# Shaping a nanobody against a DUF4286 protein

A methionine sits in one loop of the target, with a run of acidic residues before it and two glycines after. The target is a DUF4286 domain-containing protein from Bacteroidota, and the binder was a nanobody.

Target sequence: MFIHNETINVDESINEKWLTWMHDVNIPAILETGKFISIKLCHVLVEEDMGGITYAVQYTAANKTDLQQFLAEESYKFKEAEMKLFSGKFGTFATQLKVISEISK

Starting nanobody: QVQLVETGGGLVQAGGSLRLSCATSGFTIDGYLVGWYRQAPGKERELVASIYGADRIKYADSVKGRFTISRDNAKNTISLEMNSLKPDDTAVYYCNIRGPGPDGLNNWGQGTQVTVSS

The predicted pose of the binder on its target:
Amino acid sequence: MFIHNETINVDESINEKWLTWMHDVNIPAILETGKFISIKLCHVLVEEDMGGITYAVQYTAANKTDLQQFLAEESYKFKEAEMKLFSGKFGTFATQLKVISEISK
Amino acid sequence: QVQLVETGGGLVQAGGSLRLSCATSGFTIDGYLVGWYRQAPGKERELVASIYGADRIKYADSVKGRFTISRDNAKNTISLEMNSLKPDDTAVYYCNIRGPGPDGLNNWGQGTQVTVSS
């Protein structure tokens, strides 16, 4: 399994609107592409000296091909939509992860 | 590979001006906190100015109204315009770039010397 982890700092002025949009619009639309088996939206539990609120969004793909296809062919539409609504009020970076092992009780 | 290179330092008379530039490579500066810090001999490194996004800007009280930070995402550069320079502004100036969260990028340049003579 592969994870696209996106860390996002959201300006306080748009935080509630961004959370609602992520939950109700963006995440469901990304899932509809069929490229991810699950998406987690998490609050990062640190104080930021830059201000804003920091989240981690973890997009789990079953395989590398699905993740690569999403990044190459689909992701630009979602980034455009986010920029149209919230430009200048958020910043983001992403890291690609391969799951090596998962051990549960 | 992330690299930051400062330029524009030098010797200037009090009341003069300098423009520092920080060229970044190996990544884009979108979504990062970018800033200028300084360290005078025998002192701790202190924030001078930082910018996040379009309009989240901070200045140290000692430089407000005299210094202006800006960023050019297309050129991957961060600039500090320094006007009305004082001898107390003498320091090594460092560019810093930092991502949000504990796992965010945190990189420093090598520094550029600014010396303000009376």

Every structure here was computed, and each mutation's effect was inferred from a model's assessment of the interface rather than measured. Each variant was made from the incumbent, the best design up to that point. Mutated residues always belong to the nanobody, whose numbering is sequential and follows no antibody scheme.

## The nanobody's three CDR loops

The starting design had no reliable placement on the target, so its residues had no contacts to assign. The first variant combined Tyr32→Ile in CDR1 with Gly101→Ser in CDR3. With these mutations, the predicted association seemed to deteriorate. Losing an aromatic ring or glycine's flexibility might have mattered, but this variant could not be placed reliably either.

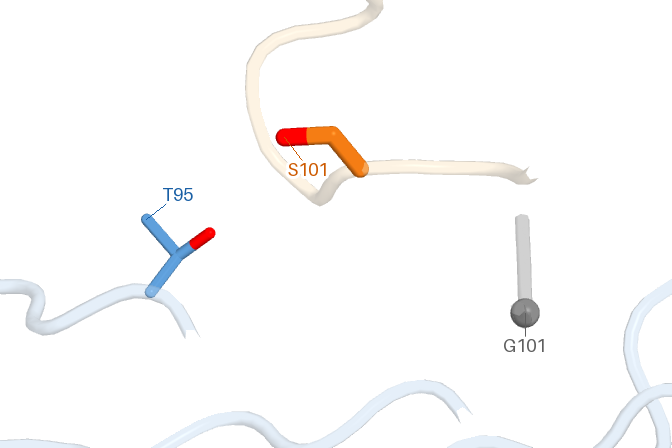
Gly101→Ser is shown with target Thr95, with the old residue in gray, the new in orange and the target in blue. Each close-up shows one of several predicted models, with close polar atoms joined by dashes; the text follows the consensus of the predictions, so the two can differ.

Tyr32→Phe removed a hydroxyl from CDR1, while Gly53→Leu added a hydrophobic side chain to CDR2. The model marked this as probably a neutral change. The binding mode remained uncertain, and the starting design was kept.

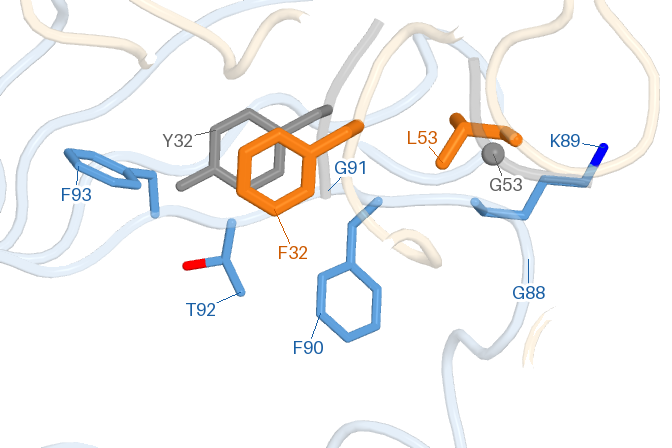
Tyr32→Phe and Gly53→Leu are shown with target residues Gly88 through Phe93.

Ala54→Tyr and Arg56→Phe put two aromatic rings into CDR2 and removed a positive charge. Following these mutations, predicted binding was reduced. Aromatic rings often anchor interfaces, but these brought no convincing placement.

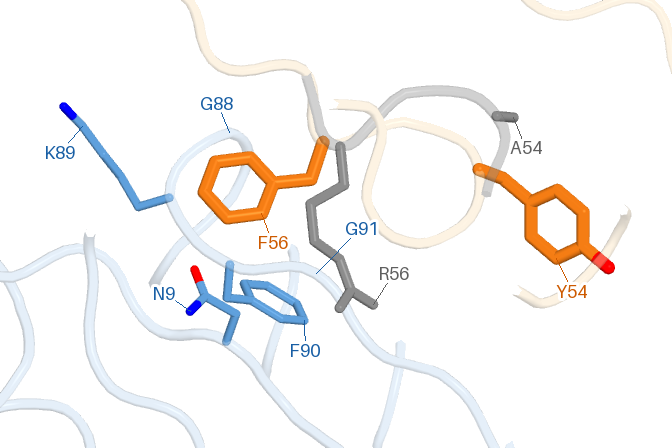
Ala54→Tyr and Arg56→Phe are shown with target Asn9 and Gly88 through Gly91.

Next came two amide side chains, Gly31→Gln in CDR1 and Lys58→Asn in CDR2. Assessed against the target, this variant was expected to bind less strongly than the incumbent. Its geometry was too uncertain to say why.

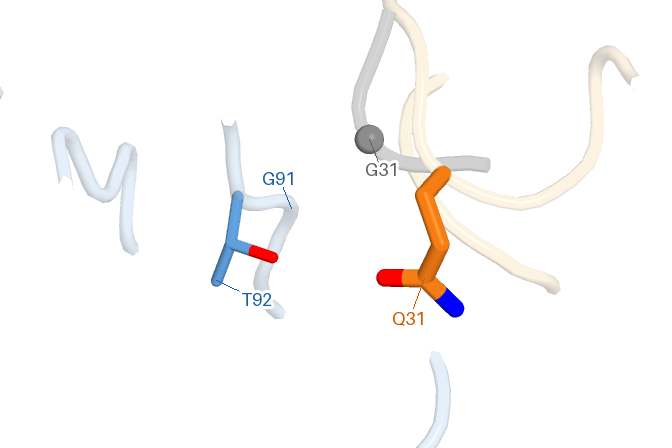
Gly31→Gln is shown with target Gly91 and Thr92.

Leu33→Asp in CDR1 and Tyr52→Gln in CDR2 exchanged nonpolar surface for an acid and an amide. With this pair, the modelled association appeared to weaken. Polar groups are costly to bury, although no dependable contacts were available to test that explanation.

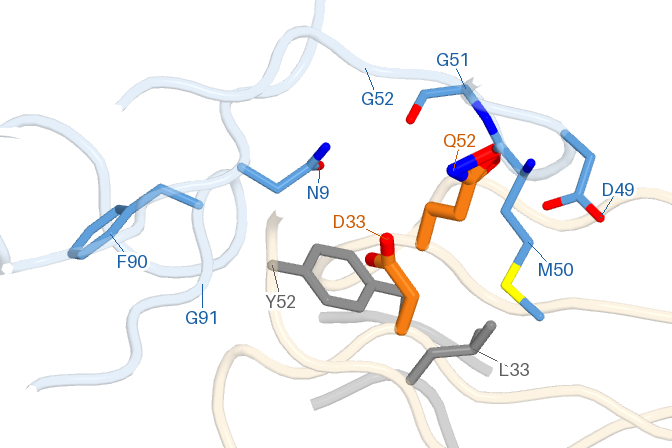
Leu33→Asp and Tyr52→Gln are shown with target Asn9, Asp49 through Gly52, Phe90 and Gly91.

Lys58→Tyr traded a charge for a ring in CDR2, and Gly104→Ala added a methyl group to CDR3. The prediction pointed to a worse binder, again without a trustworthy structure to explain it.

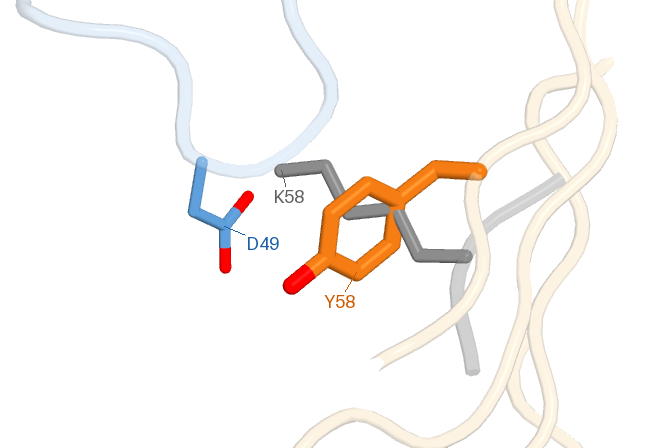
Lys58→Tyr is shown with target Asp49.

Leu33→Arg brought a positive charge into CDR1, while Arg56→Lys shortened a basic side chain in CDR2. After these substitutions, computed binding fell. The placement was still unresolved, and the starting design remained the incumbent.

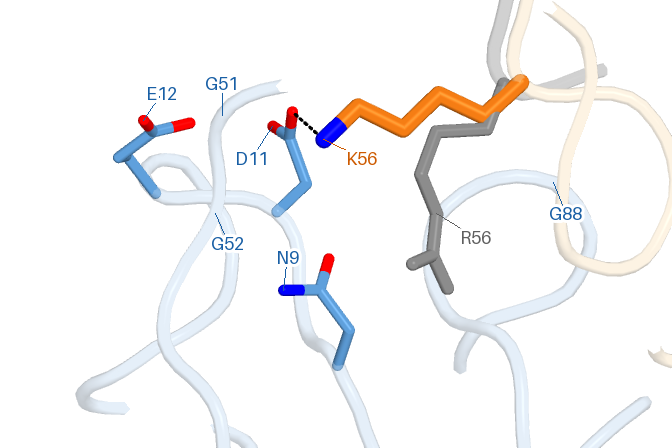
Arg56→Lys is shown with target Asn9, Asp11, Glu12, Gly51, Gly52 and Gly88.

## Around target Asn9 and Asp11

Gly53→His, made alone, gave CDR2 an imidazole ring where there had been no side chain and no assignable contact. This variant was predicted to bind more strongly and became the incumbent.

The nanobody now had a well-defined position. Its His53 hydrogen-bonded to the side chain of target Asn9 and to the backbone of target Asn9 and Lys89. It also lay against both residues and their neighbours Val10, Asp11 and Phe90. An imidazole can donate and accept hydrogen bonds while offering a flat packing surface, which probably let it bridge these two stretches of the target.

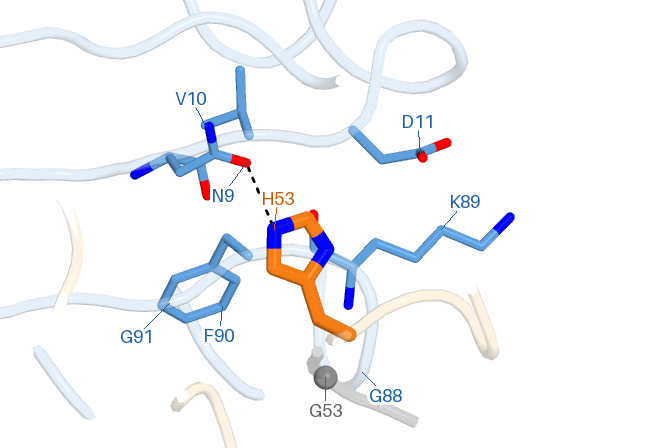
Gly53→His is shown with target Asn9 through Asp11 and Gly88 through Gly91.

Pro100→Gln replaced a CDR3 proline that rested across two target strands, touching Thr7, Ile8 and Asn9 on one and Gly91, Thr92 and Phe93 on the other. By the model's estimate, this was a far worse binder. The defined placement disappeared. A flexible, polar glutamine was probably a poor substitute for a compact nonpolar ring, and Pro100 stayed.

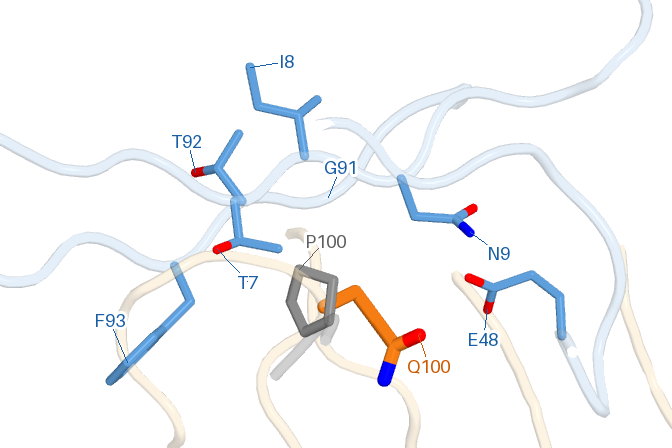
Pro100→Gln is shown with target Thr7 through Asn9, Glu48 and Gly91 through Phe93.

His53→Leu and Arg56→Lys changed both the hydrogen-bonding histidine and an arginine that formed salt bridges with target Asp11 and Glu12 while touching target Met50 and Gly51. Following these mutations, predicted binding was reduced.

Leu53 touched the same target residues as histidine had, but made no hydrogen bonds. Lys56 kept the salt bridges and lost the packing. Elsewhere, binder Tyr52 gained a hydrogen bond to target Asn9 and binder Arg98 a salt bridge to target Asp49, while contacts with target Ile8, Asp11 and Phe93 lapsed. Preserving bulk and charge was apparently not enough, though the cost of each mutation could not be separated.

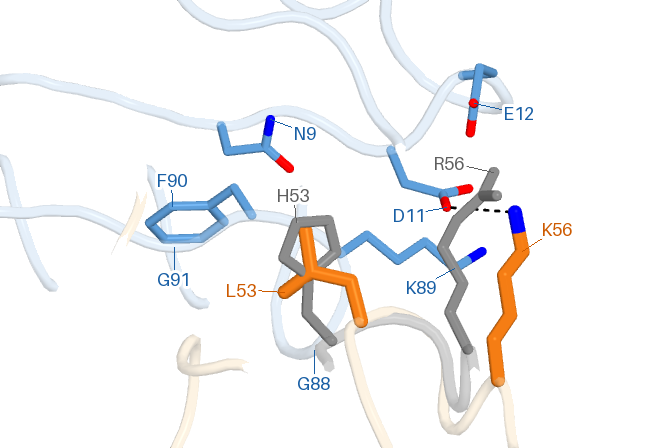
His53→Leu and Arg56→Lys are shown with target Asn9, Asp11, Glu12 and Gly88 through Gly91.

Gly31→Thr and Pro100→His replaced a glycine that grazed target Phe90, Gly91 and Thr92, together with the proline spanning the strands. On assessment, the variant was expected to bind less strongly than the incumbent.

The nanobody shifted, leaving Thr31 only brushing target Gly91 and Thr92, and His100 just reaching target Thr7 and Phe93. Its framework residues Tyr37 and Leu47 met the target's methionine loop, but its Tyr52 lost target Asn9 and its Ala54 lost target Asp11 and Gly88. One or both larger side chains may not have fitted the earlier arrangement.

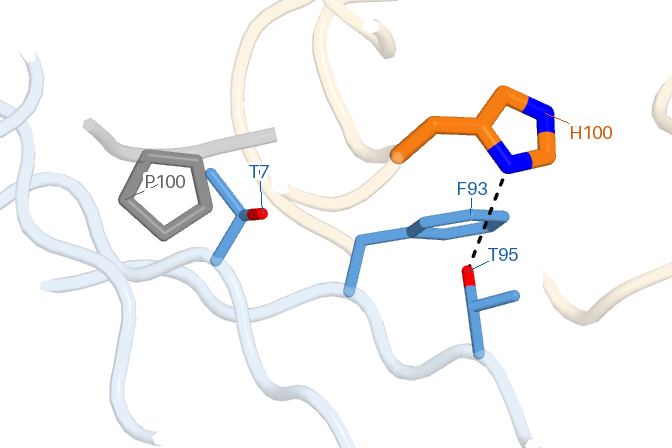
Pro100→His is shown with target Thr7, Phe93 and Thr95.

Ala54→Glu altered a residue that sat against target Asp11 and shared a backbone hydrogen bond with target Gly88. The computed verdict was a much poorer binder, which could no longer be placed with confidence. Repulsion from target Asp11 was a plausible cause. So was crowding, which would also fit the earlier variant containing Tyr54.

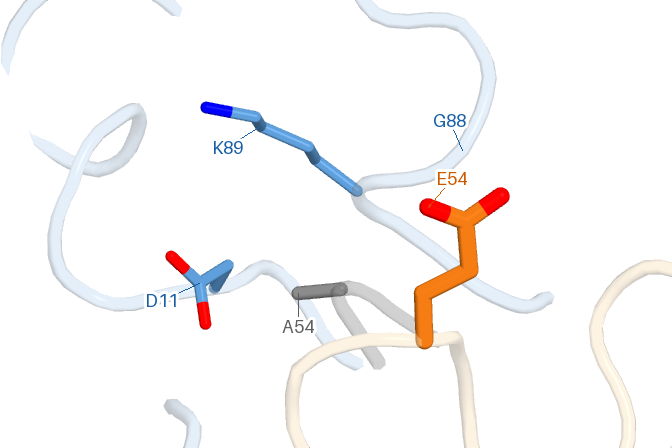
Ala54→Glu is shown with target Asp11, Gly88 and Lys89.

## The target's Met50 loop and Phe93 strand

Leu33→Val shortened a side chain touching target Met50, and Leu105→Pro constrained CDR3 where it met target Phe93. Following these mutations, predicted binding was enhanced, and both were carried forward with His53.

Val33 and Pro105 kept those partners. Binder Ser50 also reached target Met50, and binder Arg98 formed a salt bridge with target Asp49, although His53 lost its hydrogen bond to target Lys89 and Pro100 its contact with target Ile8. Smaller nonpolar side chains or a stiffer loop may have let the surfaces settle together, but neither mutation was tested alone.

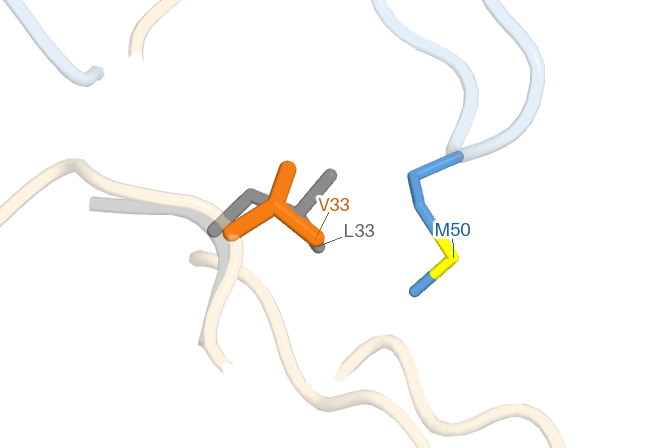
Leu33→Val is shown with target Met50.

Pro100→Ile and Asp103→Leu made CDR3 more hydrophobic. In the incumbent, the proline lay against target Thr7, Thr92 and Phe93, while the aspartate only skimmed that phenylalanine. With these mutations, the modelled association seemed to improve, and the variant became the incumbent.

Ile100 now contacted target Glu48 and Thr54, and Leu103 contacted target Asn5 and Thr95. Binder Tyr32 gained packing against target Phe93, as did His53 against target Asn9 and Gly91, while binder Pro102 left target Val46. Even polar residues offer carbon surfaces, and the new aliphatic side chains may have covered these well. Since glutamine and histidine had fared poorly at position 100, nonpolar character probably mattered there, though Leu103 could have supplied the gain.

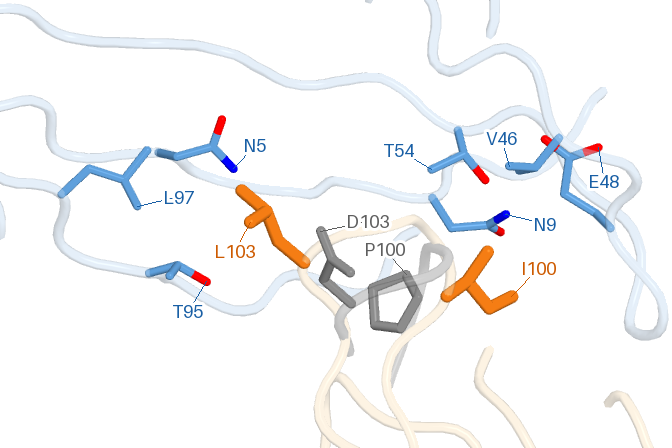
Pro100→Ile and Asp103→Leu are shown with target Asn5, Asn9, Val46, Glu48, Thr54, Thr95 and Leu97.

Tyr32→Lys replaced the ring resting on target Phe93, and Arg98→Asp reversed the charge paired with target Asp49. This variant was predicted to bind far less strongly than the incumbent.

The nanobody moved, with Lys32 scarcely reaching target Thr92 and Asp98 grazing target Phe93. Binder Asp30 and Gly31 made new contacts, but binder Val33 and Ser50 both lost target Met50. Removing aromatic packing and presenting an acid to an acidic loop could each have contributed.

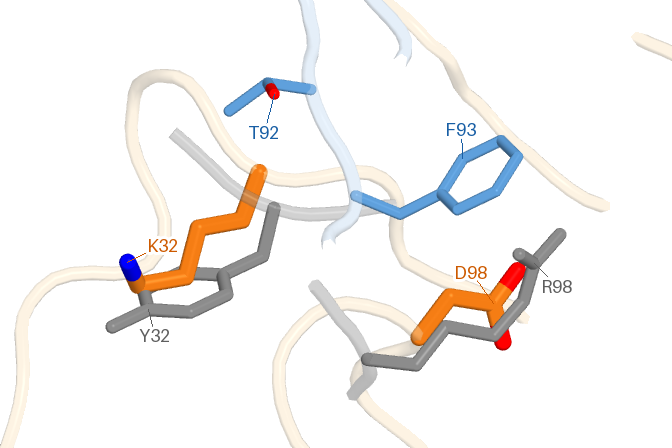
Tyr32→Lys and Arg98→Asp are shown with target Thr92 and Phe93.

Gly31→Ile added a branched side chain where glycine lightly touched target Gly91, Thr92 and Phe93. The model indicated a far worse binder. Ile31 made only glancing contact with target Thr92 and Phe93. Although Ile100 picked up target Asn9, His53 lost its packing and backbone hydrogen bond there, and Ala54 lost its hydrogen bond to target Gly88. A CDR1 mutation had thus disturbed CDR2. Glycine's small size or backbone freedom probably mattered, consistent with the variants containing Gln31 and Thr31.

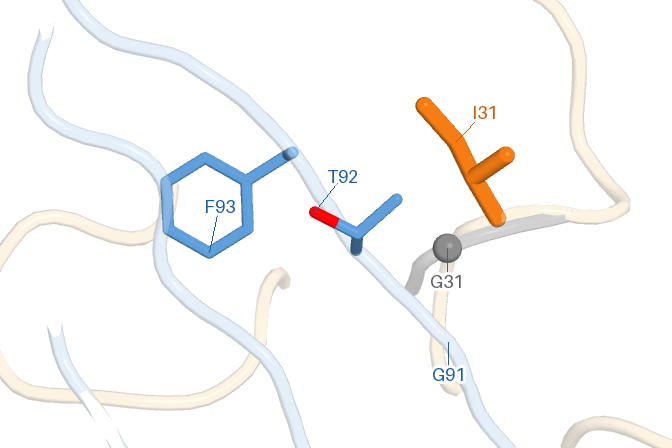
Gly31→Ile is shown with target Gly91, Thr92 and Phe93.

## The interface as a whole

The best design carried Leu33→Val, Gly53→His, Pro100→Ile, Asp103→Leu and Leu105→Pro. It had a confidently modelled interface and was predicted to bind far better than the starting nanobody.

Final nanobody: QVQLVETGGGLVQAGGSLRLSCATSGFTIDGYVVGWYRQAPGKERELVASIYHADRIKYADSVKGRFTISRDNAKNTISLEMNSLKPDDTAVYYCNIRGIGPLGPNNWGQGTQVTVSS

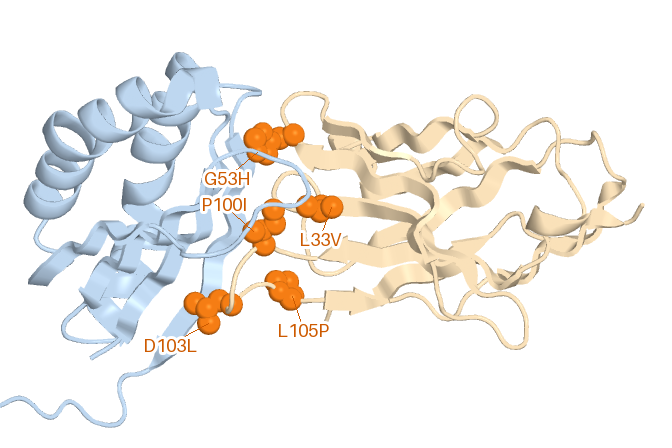
The final complex is shown with the target in pale blue, the binder in pale orange and the mutated side chains as orange spheres.

The predictions favored a CDR2 with histidine at position 53 to hydrogen-bond with target Asn9, the only gain traced to a single mutation. Beside it they favored a small Ala54 near target Asp11 and Gly88, and Arg56 facing target Asp11 and Glu12. Target Met50 was surrounded by binder Val33, Ser50, Tyr52, Arg56 and Lys58, while binder Arg98 paired with target Asp49. Tyr32 and Pro105 covered target Phe93, and aliphatic side chains at 100 and 103 extended CDR3's reach, although the evidence for these choices came mostly from paired mutations.

The clearest things to avoid, by the same predictions, were bulk at position 31, glutamate at 54 and glutamine at 100. Paired mutations also cautioned against a charge at 33 and against giving up the ring at 32 together with the positive charge at 98.